# Nanobody replacements against a phage regulatory protein

Target, phage regulatory protein (possibly one domain of it): MEYTNTRKQFNKFISNHLMASALQALRNKTQSVVAKTLGVHDSTILRRTEKYPEICETLVASGIVDFVMEGERKISEEEYRFLWKQIGELSQMRTKENAPIVGATEAH

Starting nanobody: DVQLVESGGGSVQAGGSLRLSCAASGRSLSNGYVAWFRQAPGKEREFVVAIHLSSGFSSYADSVKGRFTISVDNAKDTVYLQMNSLKPEDTAVYYCAALVSRSGTGRLQLYWGLGTQVTVSS

Structure prediction before any mutation:
């Protein structure tokens, strides 16, 4: 019971995260550019975003847990550990602030 | 194969602050999700806050919004919960839960800590 309820709450959070990511990607590209790319009217894009909540719930239920945006790449656990190890070594060679500690999402 | 250890619990008077830590070992949390739950005696375990570790996207229960702040130190695989303006109603055992990928499968697995007691007296 507790495991199932906990996973449902995680899934709700993940769905909201996917929705926020999709909306942010649209904001970054702009509605007009996306509409032009797809050959549709701007209002069509707006209507499609109104369906994002239920679409994202379905995506999570079917096993999608994150998006990879253009300019990002998915990294393996091994690559992640390697990058953090390298960042730690660089930080020891430099003074403290402004050492790069952001790796995974901005590694592109 | 992930082990979660909470710390930072204790007793404090109403209006005070505490900072909880959830330290992970064994496997990286980099592509995962972490949440804090709490359970008061005789009550159901309730959601407090969750965070997506790589993006920092977070969402809070209404009862703690504006008072609690979640943060992450990815280099240390540690998640923090800063709890300010504490109320007697915040008294509970606080649990860290992580949903992270299982090695070799890509499937997310749920891991729990043992919990840390927070007591807020009037």
């Amino acid at each position: 019971m507790e495991y199932t309820n906990t996973r449902k709450q995680f899934n709700k959070f993940i769905s909201n995260h996917l929705m926020a990511s999709a909306l942010q990607a649209l904001r970054n590209k702009t509605q007009s550019v996306v509409a032009k790319t797809l050959g549709v009217h701007d209002s069509t894009i707006l209507r499609r975003t109104e369906k994002y909540p239920e679409i994202c719930e379905t995506l999570v239920a079917s096993g999608i847990v994150d998006f990879v945006m253009e300019g990002e790449r998915k990294i393996s656990e091994e690559e992640y550990r390697f990058l953090w190890k390298q960042i730690g070594e660089l930080s020891q060679m430099r003074t403290k602030e402004n050492a790069p500690i952001v790796g995974a999402t901005e590694a592109h | 194969d992930v082990q979660l250890v909470e710390s930072g619990g204790g007793s404090v008077q109403a209006g005070g602050s505490l900072r909880l830590s959830c330290a992970a070992s064994g496997r990286s949390l980099s592509n995962g999700y972490v949440a804090w739950f709490r359970q008061a005696p005789g009550k159901e375990r309730e959601f407090v806050v969750a965070i997506h570790l790589s993006s920092g996207f977070s969402s809070y229960a209404d009862s703690v919004k504006g008072r609690f702040t979640i943060s992450v130190d990815n280099a240390k695989d540690t998640v923090y919960l800063q709890m300010n303006s504490l109320k007697p109603e915040d008294t509970a055992v606080y649990y860290c839960a992580a949903l992270v990928s299982r090695s070799g499968t890509g499937r997310l697995q749920l891991y729990w800590g043992l919990g840390t007691q927070v007591t807020v007296s009037s």

## The site

The binder is a nanobody of 122 residues, and both chains are numbered sequentially from their first residue. All structures and outcomes on this page were computed, not measured, so experiments might show something different.

The modelled site was mostly helical. Its centre was a greasy patch around the target's Phe10, Phe13 and Ile14, with His17, Asn16 and Ala20 alongside. Glu2, Tyr3, Thr6, Arg7 and Gln9 lined one side, while Glu77, Tyr80 and Trp84 lay on another helix. Val65, Asp66 and Ile75 came from loops.

In the starting design, the binder's Tyr33 (CDR1) reached into the centre, touching Phe10, Phe13 and Ile14 and hydrogen bonding to His17. From CDR2, Phe57 covered Phe13, Asn16, His17 and Ala20, while His52 and Ser55 hydrogen bonded to His17. In CDR3, Leu99 and Leu110 lay against Phe10 and neighbouring residues, and Leu108 met Val65. Framework Arg45 formed a salt bridge with Glu2.

Each trial below was compared with the reference, meaning the best design so far.

## 1. p.Gly26Ser and p.Ala50Tyr

Two replacements were made together. Gly26 (CDR1) only grazed the target's Arg81, while Ala50 (CDR2) sat against Phe13.

For binding to the target, the pair was predicted to be very harmful, and the reference was unchanged. The model found no dependable placement, so there were no new contacts to read. Tyrosine is far bulkier than alanine and may not have fitted beside Phe13, but the two replacements were not separated.

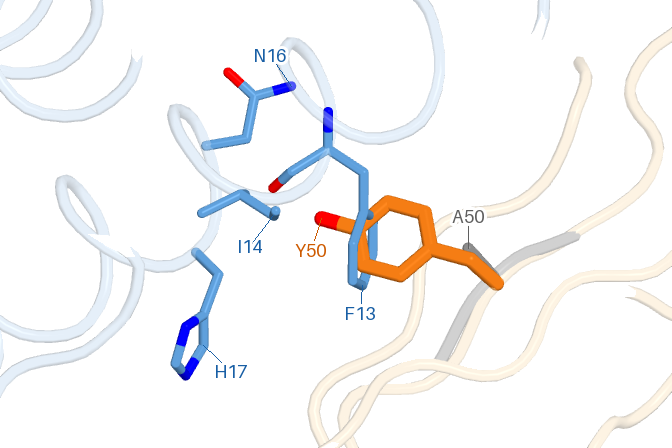
p.Ala50Tyr laid onto the earlier design's pose, near the target's Phe13, Ile14, Asn16 and His17, with the old side chain gray, the new one orange and target residues blue. Throughout, dashed lines are the polar contacts of just the one model drawn; the text goes by what most predictions agree on, which may be fewer bonds.

## 2. p.Phe57Tyr

Phe57 (CDR2) covered the target's Phe13, Asn16, His17 and Ala20.

Summary for p.Phe57Tyr: a neutral change, as predicted, so Phe57 stayed in the reference. Tyr57 touched the same four residues, although Arg45 lost its packing against Glu2. The retained aromatic ring probably explains why so little changed.

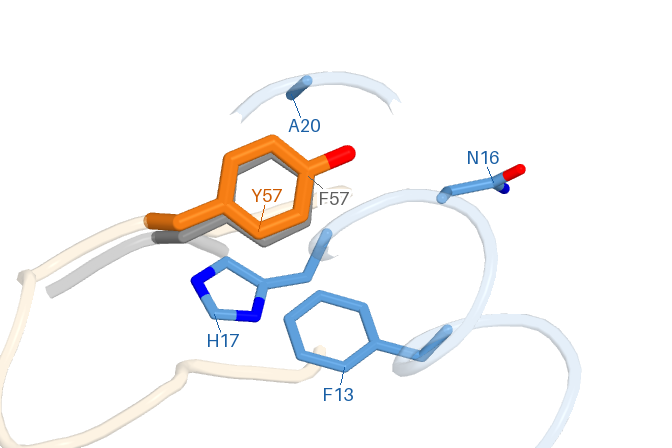
Close-up of p.Phe57Tyr with the target's Phe13, Asn16, His17 and Ala20.

## 3. p.Leu108Thr

Leu108 (CDR3) rested on the target's Val65.

p.Leu108Thr probably improves binding, according to the model, and Thr108 was carried forward in a new reference. Thr108 still touched Val65, but the whole binder shifted. Tyr33 now also packed against His17 and Val65, and Arg45 against Thr6, while Leu99 let go of Arg7. The smaller, more polar side chain may have allowed this resettling, though the contacts do not prove it.

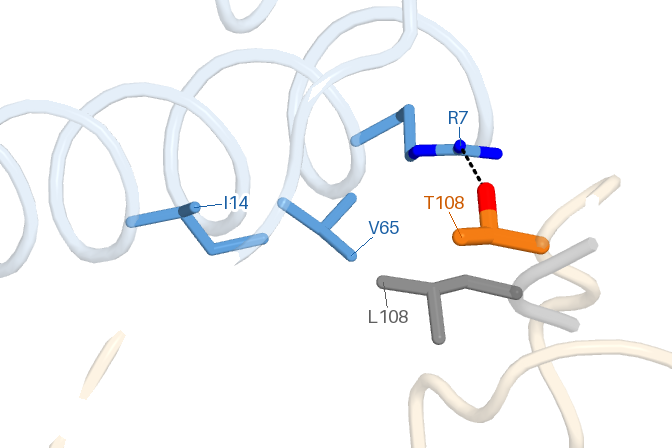
Close-up of p.Leu108Thr with the target's Arg7, Ile14 and Val65.

## 4. p.Ser55Ile

Ser55 (CDR2) hydrogen bonded to the target's His17.

For binding to the target, p.Ser55Ile was predicted to be very harmful, and Ser55 was kept. The model gave no trustworthy arrangement of the complex. Isoleucine's side chain cannot hydrogen bond, so losing the polar partner of His17 is a likely reason.

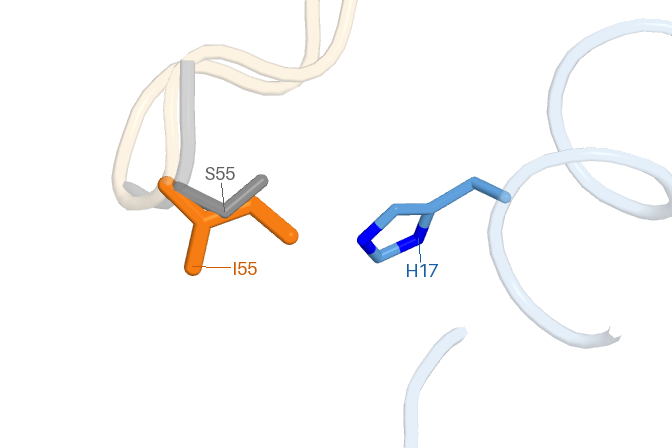
p.Ser55Ile laid onto the earlier design's pose, beside the target's His17.

## 5. p.Ser59Tyr and p.Ser103Phe

Ser59 (CDR2) lay against the target's Phe13, whereas Ser103 (CDR3) had no lasting contact with the target.

Summary for p.Ser59Tyr with p.Ser103Phe: a large predicted setback, leaving the reference as it was. The binder could not be placed with confidence. Two bulky aromatic rings had replaced two small polar side chains, which may have been too much to accommodate, but the trial cannot say which mattered.

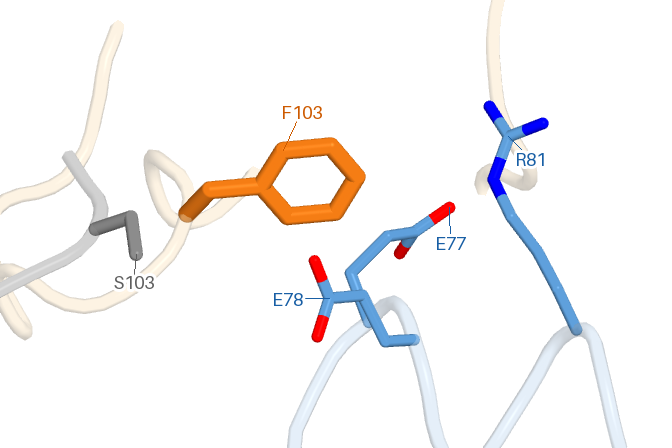
Close-up of p.Ser103Phe with the target's Glu77, Glu78 and Arg81.

## 6. p.Tyr33Lys and p.Ile51Val

Tyr33 (CDR1) touched the target's Phe10, Phe13, Ile14, His17 and Val65, and hydrogen bonded to His17 and to the backbone of Val65. Ile51 (CDR2) made only slight contact with Phe13.

p.Tyr33Lys with p.Ile51Val probably impairs binding severely, the model suggested, so neither was kept. No reliable position emerged. A charged lysine in place of an aromatic ring would suit this greasy patch poorly. That makes it the likelier culprit, though the pair was not split.

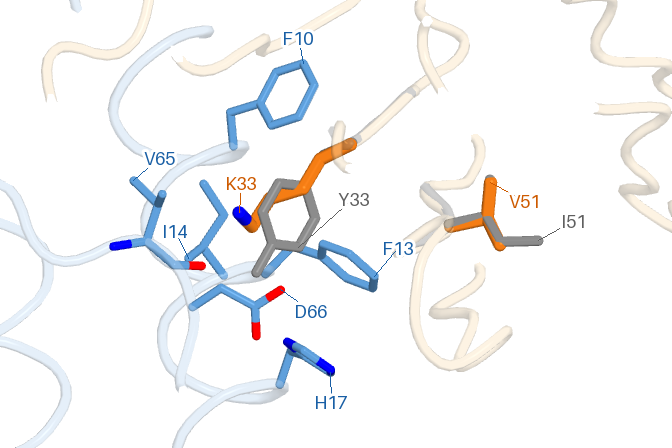
p.Tyr33Lys and p.Ile51Val laid onto the earlier design's pose, with the target's Phe10, Phe13, Ile14, His17, Val65 and Asp66.

## 7. p.Tyr33Val and p.Phe57Ser

Tyr33 had the central contacts described in trial 6, and Phe57 covered the target's Phe13, Asn16, His17 and Ala20.

For binding to the target, the two replacements together were predicted to be very harmful, and both aromatics stayed in the reference. The modelled complex was too uncertain to interpret. Both new side chains were smaller and lacked a ring, so lost aromatic surface is a plausible cause, with the shares unknown.

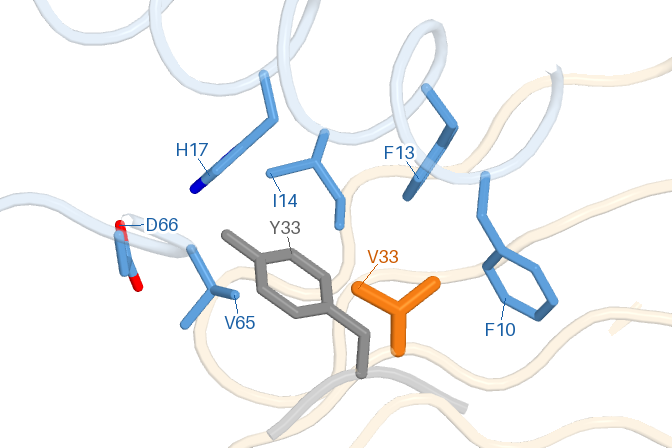
Close-up of p.Tyr33Val with the target's Phe10, Phe13, Ile14, His17, Val65 and Asp66.

## 8. p.Ser30Leu and p.Ser59Trp

Ser30 (CDR1) lay against the target's Tyr80, and Ser59 (CDR2) against Phe13.

Summary for p.Ser30Leu with p.Ser59Trp: a large setback by prediction, with no change of reference. Again there was no arrangement worth trusting. Both replacements exchanged a small polar side chain for a larger greasy one, and either or both may have been poorly accommodated.

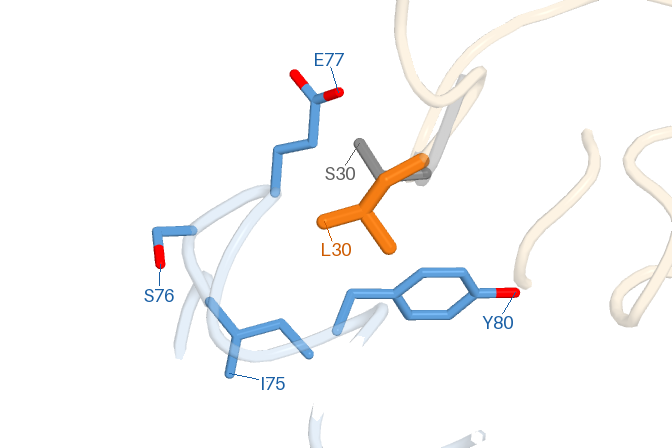
Close-up of p.Ser30Leu with the target's Ile75, Ser76, Glu77 and Tyr80.

## 9. p.Ala50Met, p.His52Tyr and p.Ala97Phe

Ala50 (CDR2) sat against the target's Phe13. His52 (CDR2) packed on His17 and hydrogen bonded to His17 and Asp66. Ala97 (CDR3) made light contact with Phe10.

p.Ala50Met, p.His52Tyr and p.Ala97Phe together probably impair binding badly, on the model's evidence, and none was kept. The model could not settle the binder on the site. All three side chains were larger than those they replaced, so crowding is a reasonable guess, but no single one can be blamed.

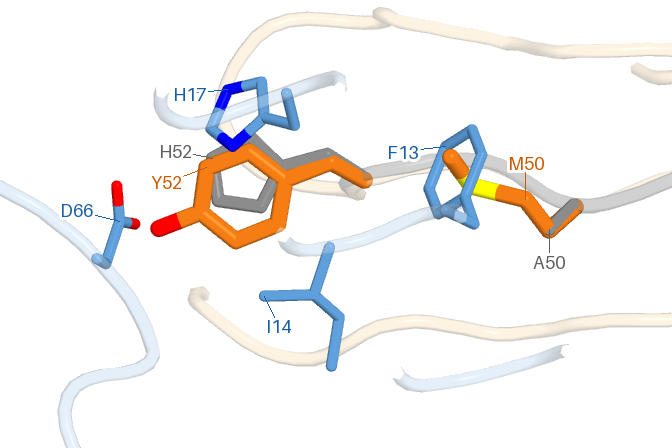
p.His52Tyr and p.Ala50Met laid onto the earlier design's pose, with the target's Phe13, Ile14, His17 and Asp66.

## 10. p.Ser55Arg

Ser55 still hydrogen bonded to the target's His17.

For binding to the target, p.Ser55Arg was predicted to be inconsequential, and Ser55 remained. Arg55 packed on His17, formed salt bridges with Asp66 and Glu72, and hydrogen bonded to the backbone of Phe67. Meanwhile, His52 lost its hydrogen bond to His17. The new charge pairs may have been offset by that loss and by the cost of ordering a long, flexible side chain.

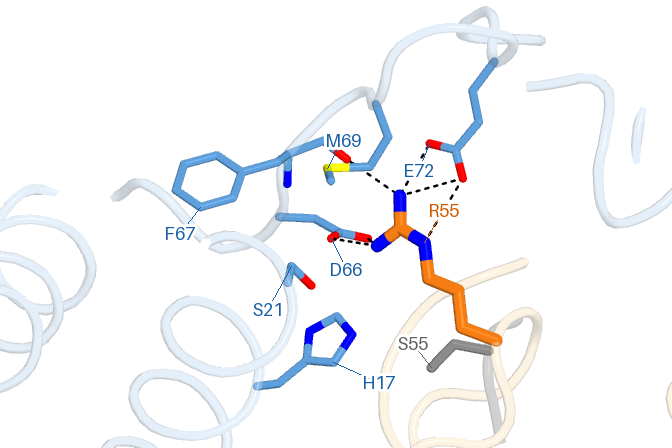
Close-up of p.Ser55Arg with the target's His17, Ser21, Asp66, Phe67, Met69 and Glu72.

## 11. p.Gly26Arg and p.Phe57Leu

The backbone of Gly26 hydrogen bonded to the target's Arg81, and Phe57 covered Phe13, Asn16, His17 and Ala20.

Summary for p.Gly26Arg with p.Phe57Leu: a large predicted setback, and the reference stood. No confident complex was obtained. Arginine at 26 would bring positive charge towards Arg81, and leucine at 57 would lose the ring; either could have contributed.

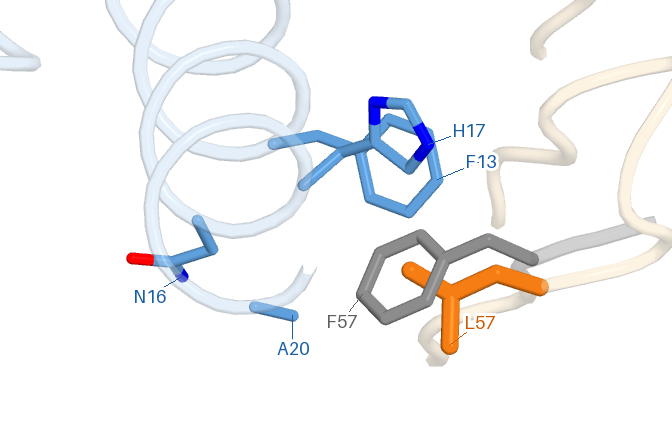
Close-up of p.Phe57Leu with the target's Phe13, Asn16, His17 and Ala20.

## 12. p.Ser101Asn

Ser101 (CDR3) just reached the target's Glu77.

p.Ser101Asn probably makes no difference to binding, the model indicated, so Ser101 was retained. Asn101 brushed both Lys74 and Glu77 without a firm contact to either. One small polar side chain had replaced another at the edge of the interface, where little seemed to depend on it.

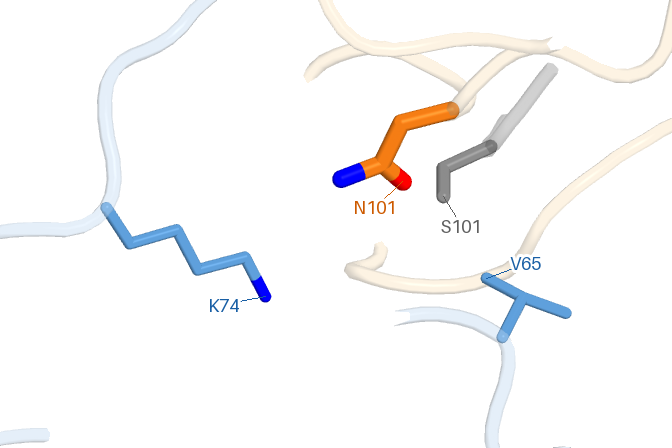
Close-up of p.Ser101Asn with the target's Val65 and Lys74.

## 13. p.Ser55Asn, p.Ser59Gln and p.Thr108Tyr

Ser55 hydrogen bonded to the target's His17, Ser59 lay against Phe13, and Thr108 against Val65.

For binding to the target, the three replacements together were predicted to be beneficial, and all were carried forward. Asn55 kept the hydrogen bond to His17. Gln59 packed on Phe13 and Asn16 and hydrogen bonded to Asn16, while Tyr108 stayed on Val65 and added a hydrogen bond to Lys74. His52 lost its hydrogen bond to His17. Longer polar side chains probably helped by adding reach without giving up existing contacts, but the gain cannot be divided among them.

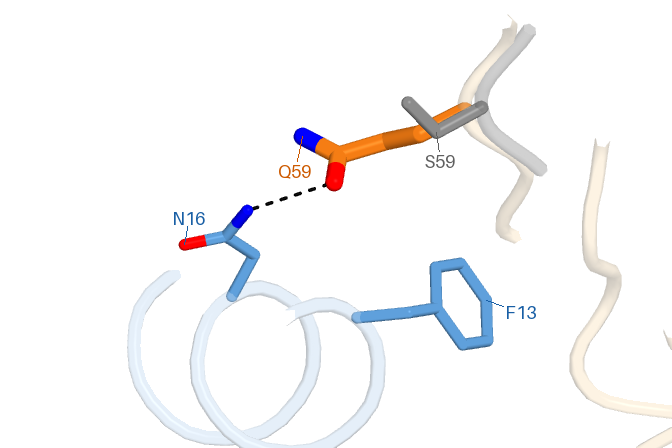
Close-up of p.Ser59Gln with the target's Phe13 and Asn16.

## 14. p.Ser28Thr and p.Ser103Pro

Ser28 (CDR1) packed on the target's Glu77 and hydrogen bonded to it through its backbone. Ser103 (CDR3) only skimmed Glu77.

Summary for p.Ser28Thr with p.Ser103Pro: a neutral change, as predicted, and neither was adopted. The binder shifted, and neither new residue held a steady contact with the target. The contacts do not explain why these losses cost so little.

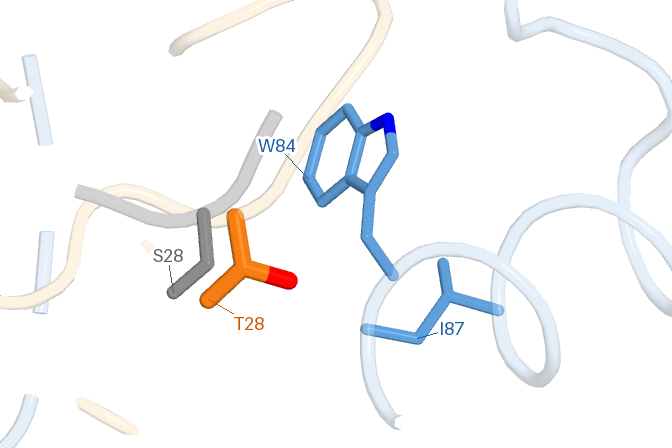
p.Ser28Thr near the target's Trp84 and Ile87, with the old binder laid onto the new pose.

## 15. p.Ser28Thr and p.Gly106Thr

Ser28 had the same contacts with the target's Glu77 as in trial 14, and Gly106 (CDR3) had no steady contact with the target.

p.Ser28Thr with p.Gly106Thr probably makes no difference to binding, by the model's estimate, so the reference was kept. Thr28 retained its Glu77 contacts, reached Tyr80 and Arg81, and hydrogen bonded to Arg81. Thr106 touched nothing steadily. The extra contacts at 28 brought no predicted gain, perhaps because they lay at the rim.

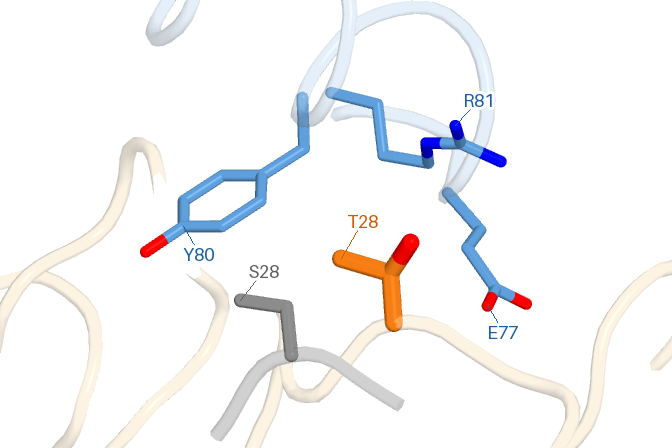
Close-up of p.Ser28Thr with the target's Glu77, Tyr80 and Arg81.

## 16. p.Ala50Gly, p.Phe57Val and p.Tyr108Trp

Ala50 sat against the target's Phe13, and Phe57 covered Phe13, Asn16, His17 and Ala20. Tyr108 packed on Val65 and hydrogen bonded to Lys74.

For binding to the target, this trio was predicted to be very harmful, and none was kept. The model offered no dependable complex. Valine removed the ring at 57, which may have mattered most, but the other two replacements cannot be excluded.

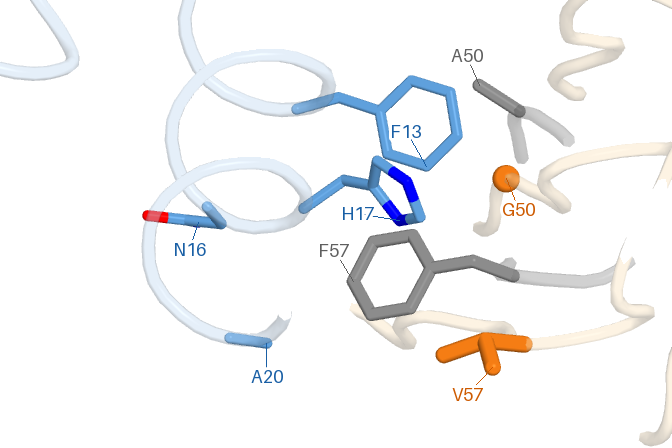
Close-up of p.Phe57Val and p.Ala50Gly with the target's Phe13, Asn16, His17 and Ala20.

## 17. p.Leu99Arg and p.Leu110Asp

Leu99 and Leu110 (both CDR3) lay against the target's Phe10.

Summary for p.Leu99Arg with p.Leu110Asp: a predicted improvement, with both carried forward. Arg99 packed on Phe10 and Ile14 and hydrogen bonded to Asn11, although it sat close to the like-charged Arg7. Asp110 formed a salt bridge with Arg7. That opposite charge probably helped, and may have eased the crowding of positive charge, but neither replacement was tried alone.

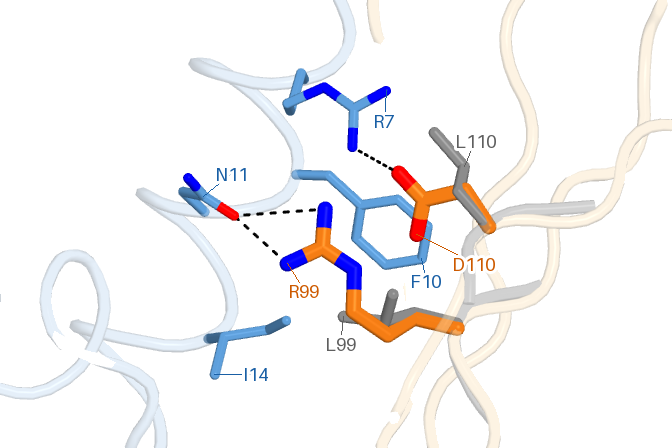
Close-up of p.Leu99Arg and p.Leu110Asp with the target's Arg7, Phe10, Asn11 and Ile14.

## The best design

The design from trial 17 was the best overall, and was predicted to be far better than the start. It carried p.Ser55Asn, p.Ser59Gln, p.Leu99Arg, p.Leu108Tyr and p.Leu110Asp. Confidence in its modelled interface was moderate.

Best design: DVQLVESGGGSVQAGGSLRLSCAASGRSLSNGYVAWFRQAPGKEREFVVAIHLSNGFSQYADSVKGRFTISVDNAKDTVYLQMNSLKPEDTAVYYCAARVSRSGTGRYQDYWGLGTQVTVSS

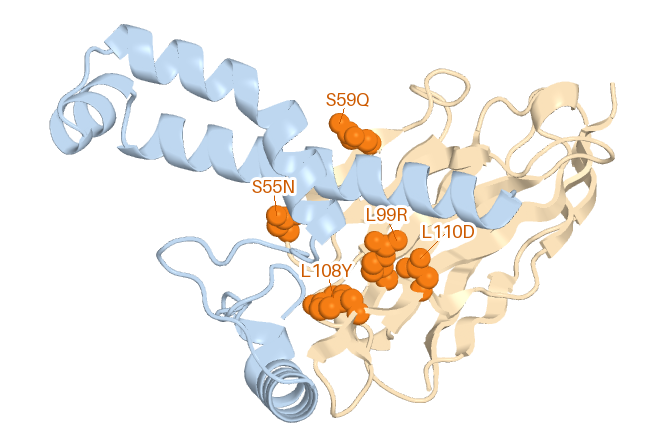
The whole final complex, with the target pale blue, the binder pale orange and the side chains that differ from the start as orange spheres.

## What this target wants from a binder

The predictions favored an aromatic core. Binder Tyr33 suited the patch formed by the target's Phe10, Phe13, Ile14 and His17, and both sets that replaced it failed. At 57, phenylalanine and tyrosine were equivalent, while serine, leucine and valine appeared only in failed sets. Ala50 is best left alone: tyrosine, methionine and glycine all failed there, though always in company.

Around that core, the predictions favored polar side chains. Position 55 needed a partner for the target's His17: serine, asparagine and arginine were tolerated, but isoleucine alone was very harmful. At 59, glutamine belonged to a successful set, whereas tyrosine and tryptophan belonged to failed ones. Position 108, beside Val65, accepted threonine and, within a successful set, tyrosine; tryptophan's effect remains unresolved.

Near the target's Arg7, an acid at 110 looked favorable, paired with arginine at 99. Positions 28 and 101 offered little predicted return. Above all, the predictions advised against stripping aromatic rings from the centre or putting a purely greasy side chain opposite His17.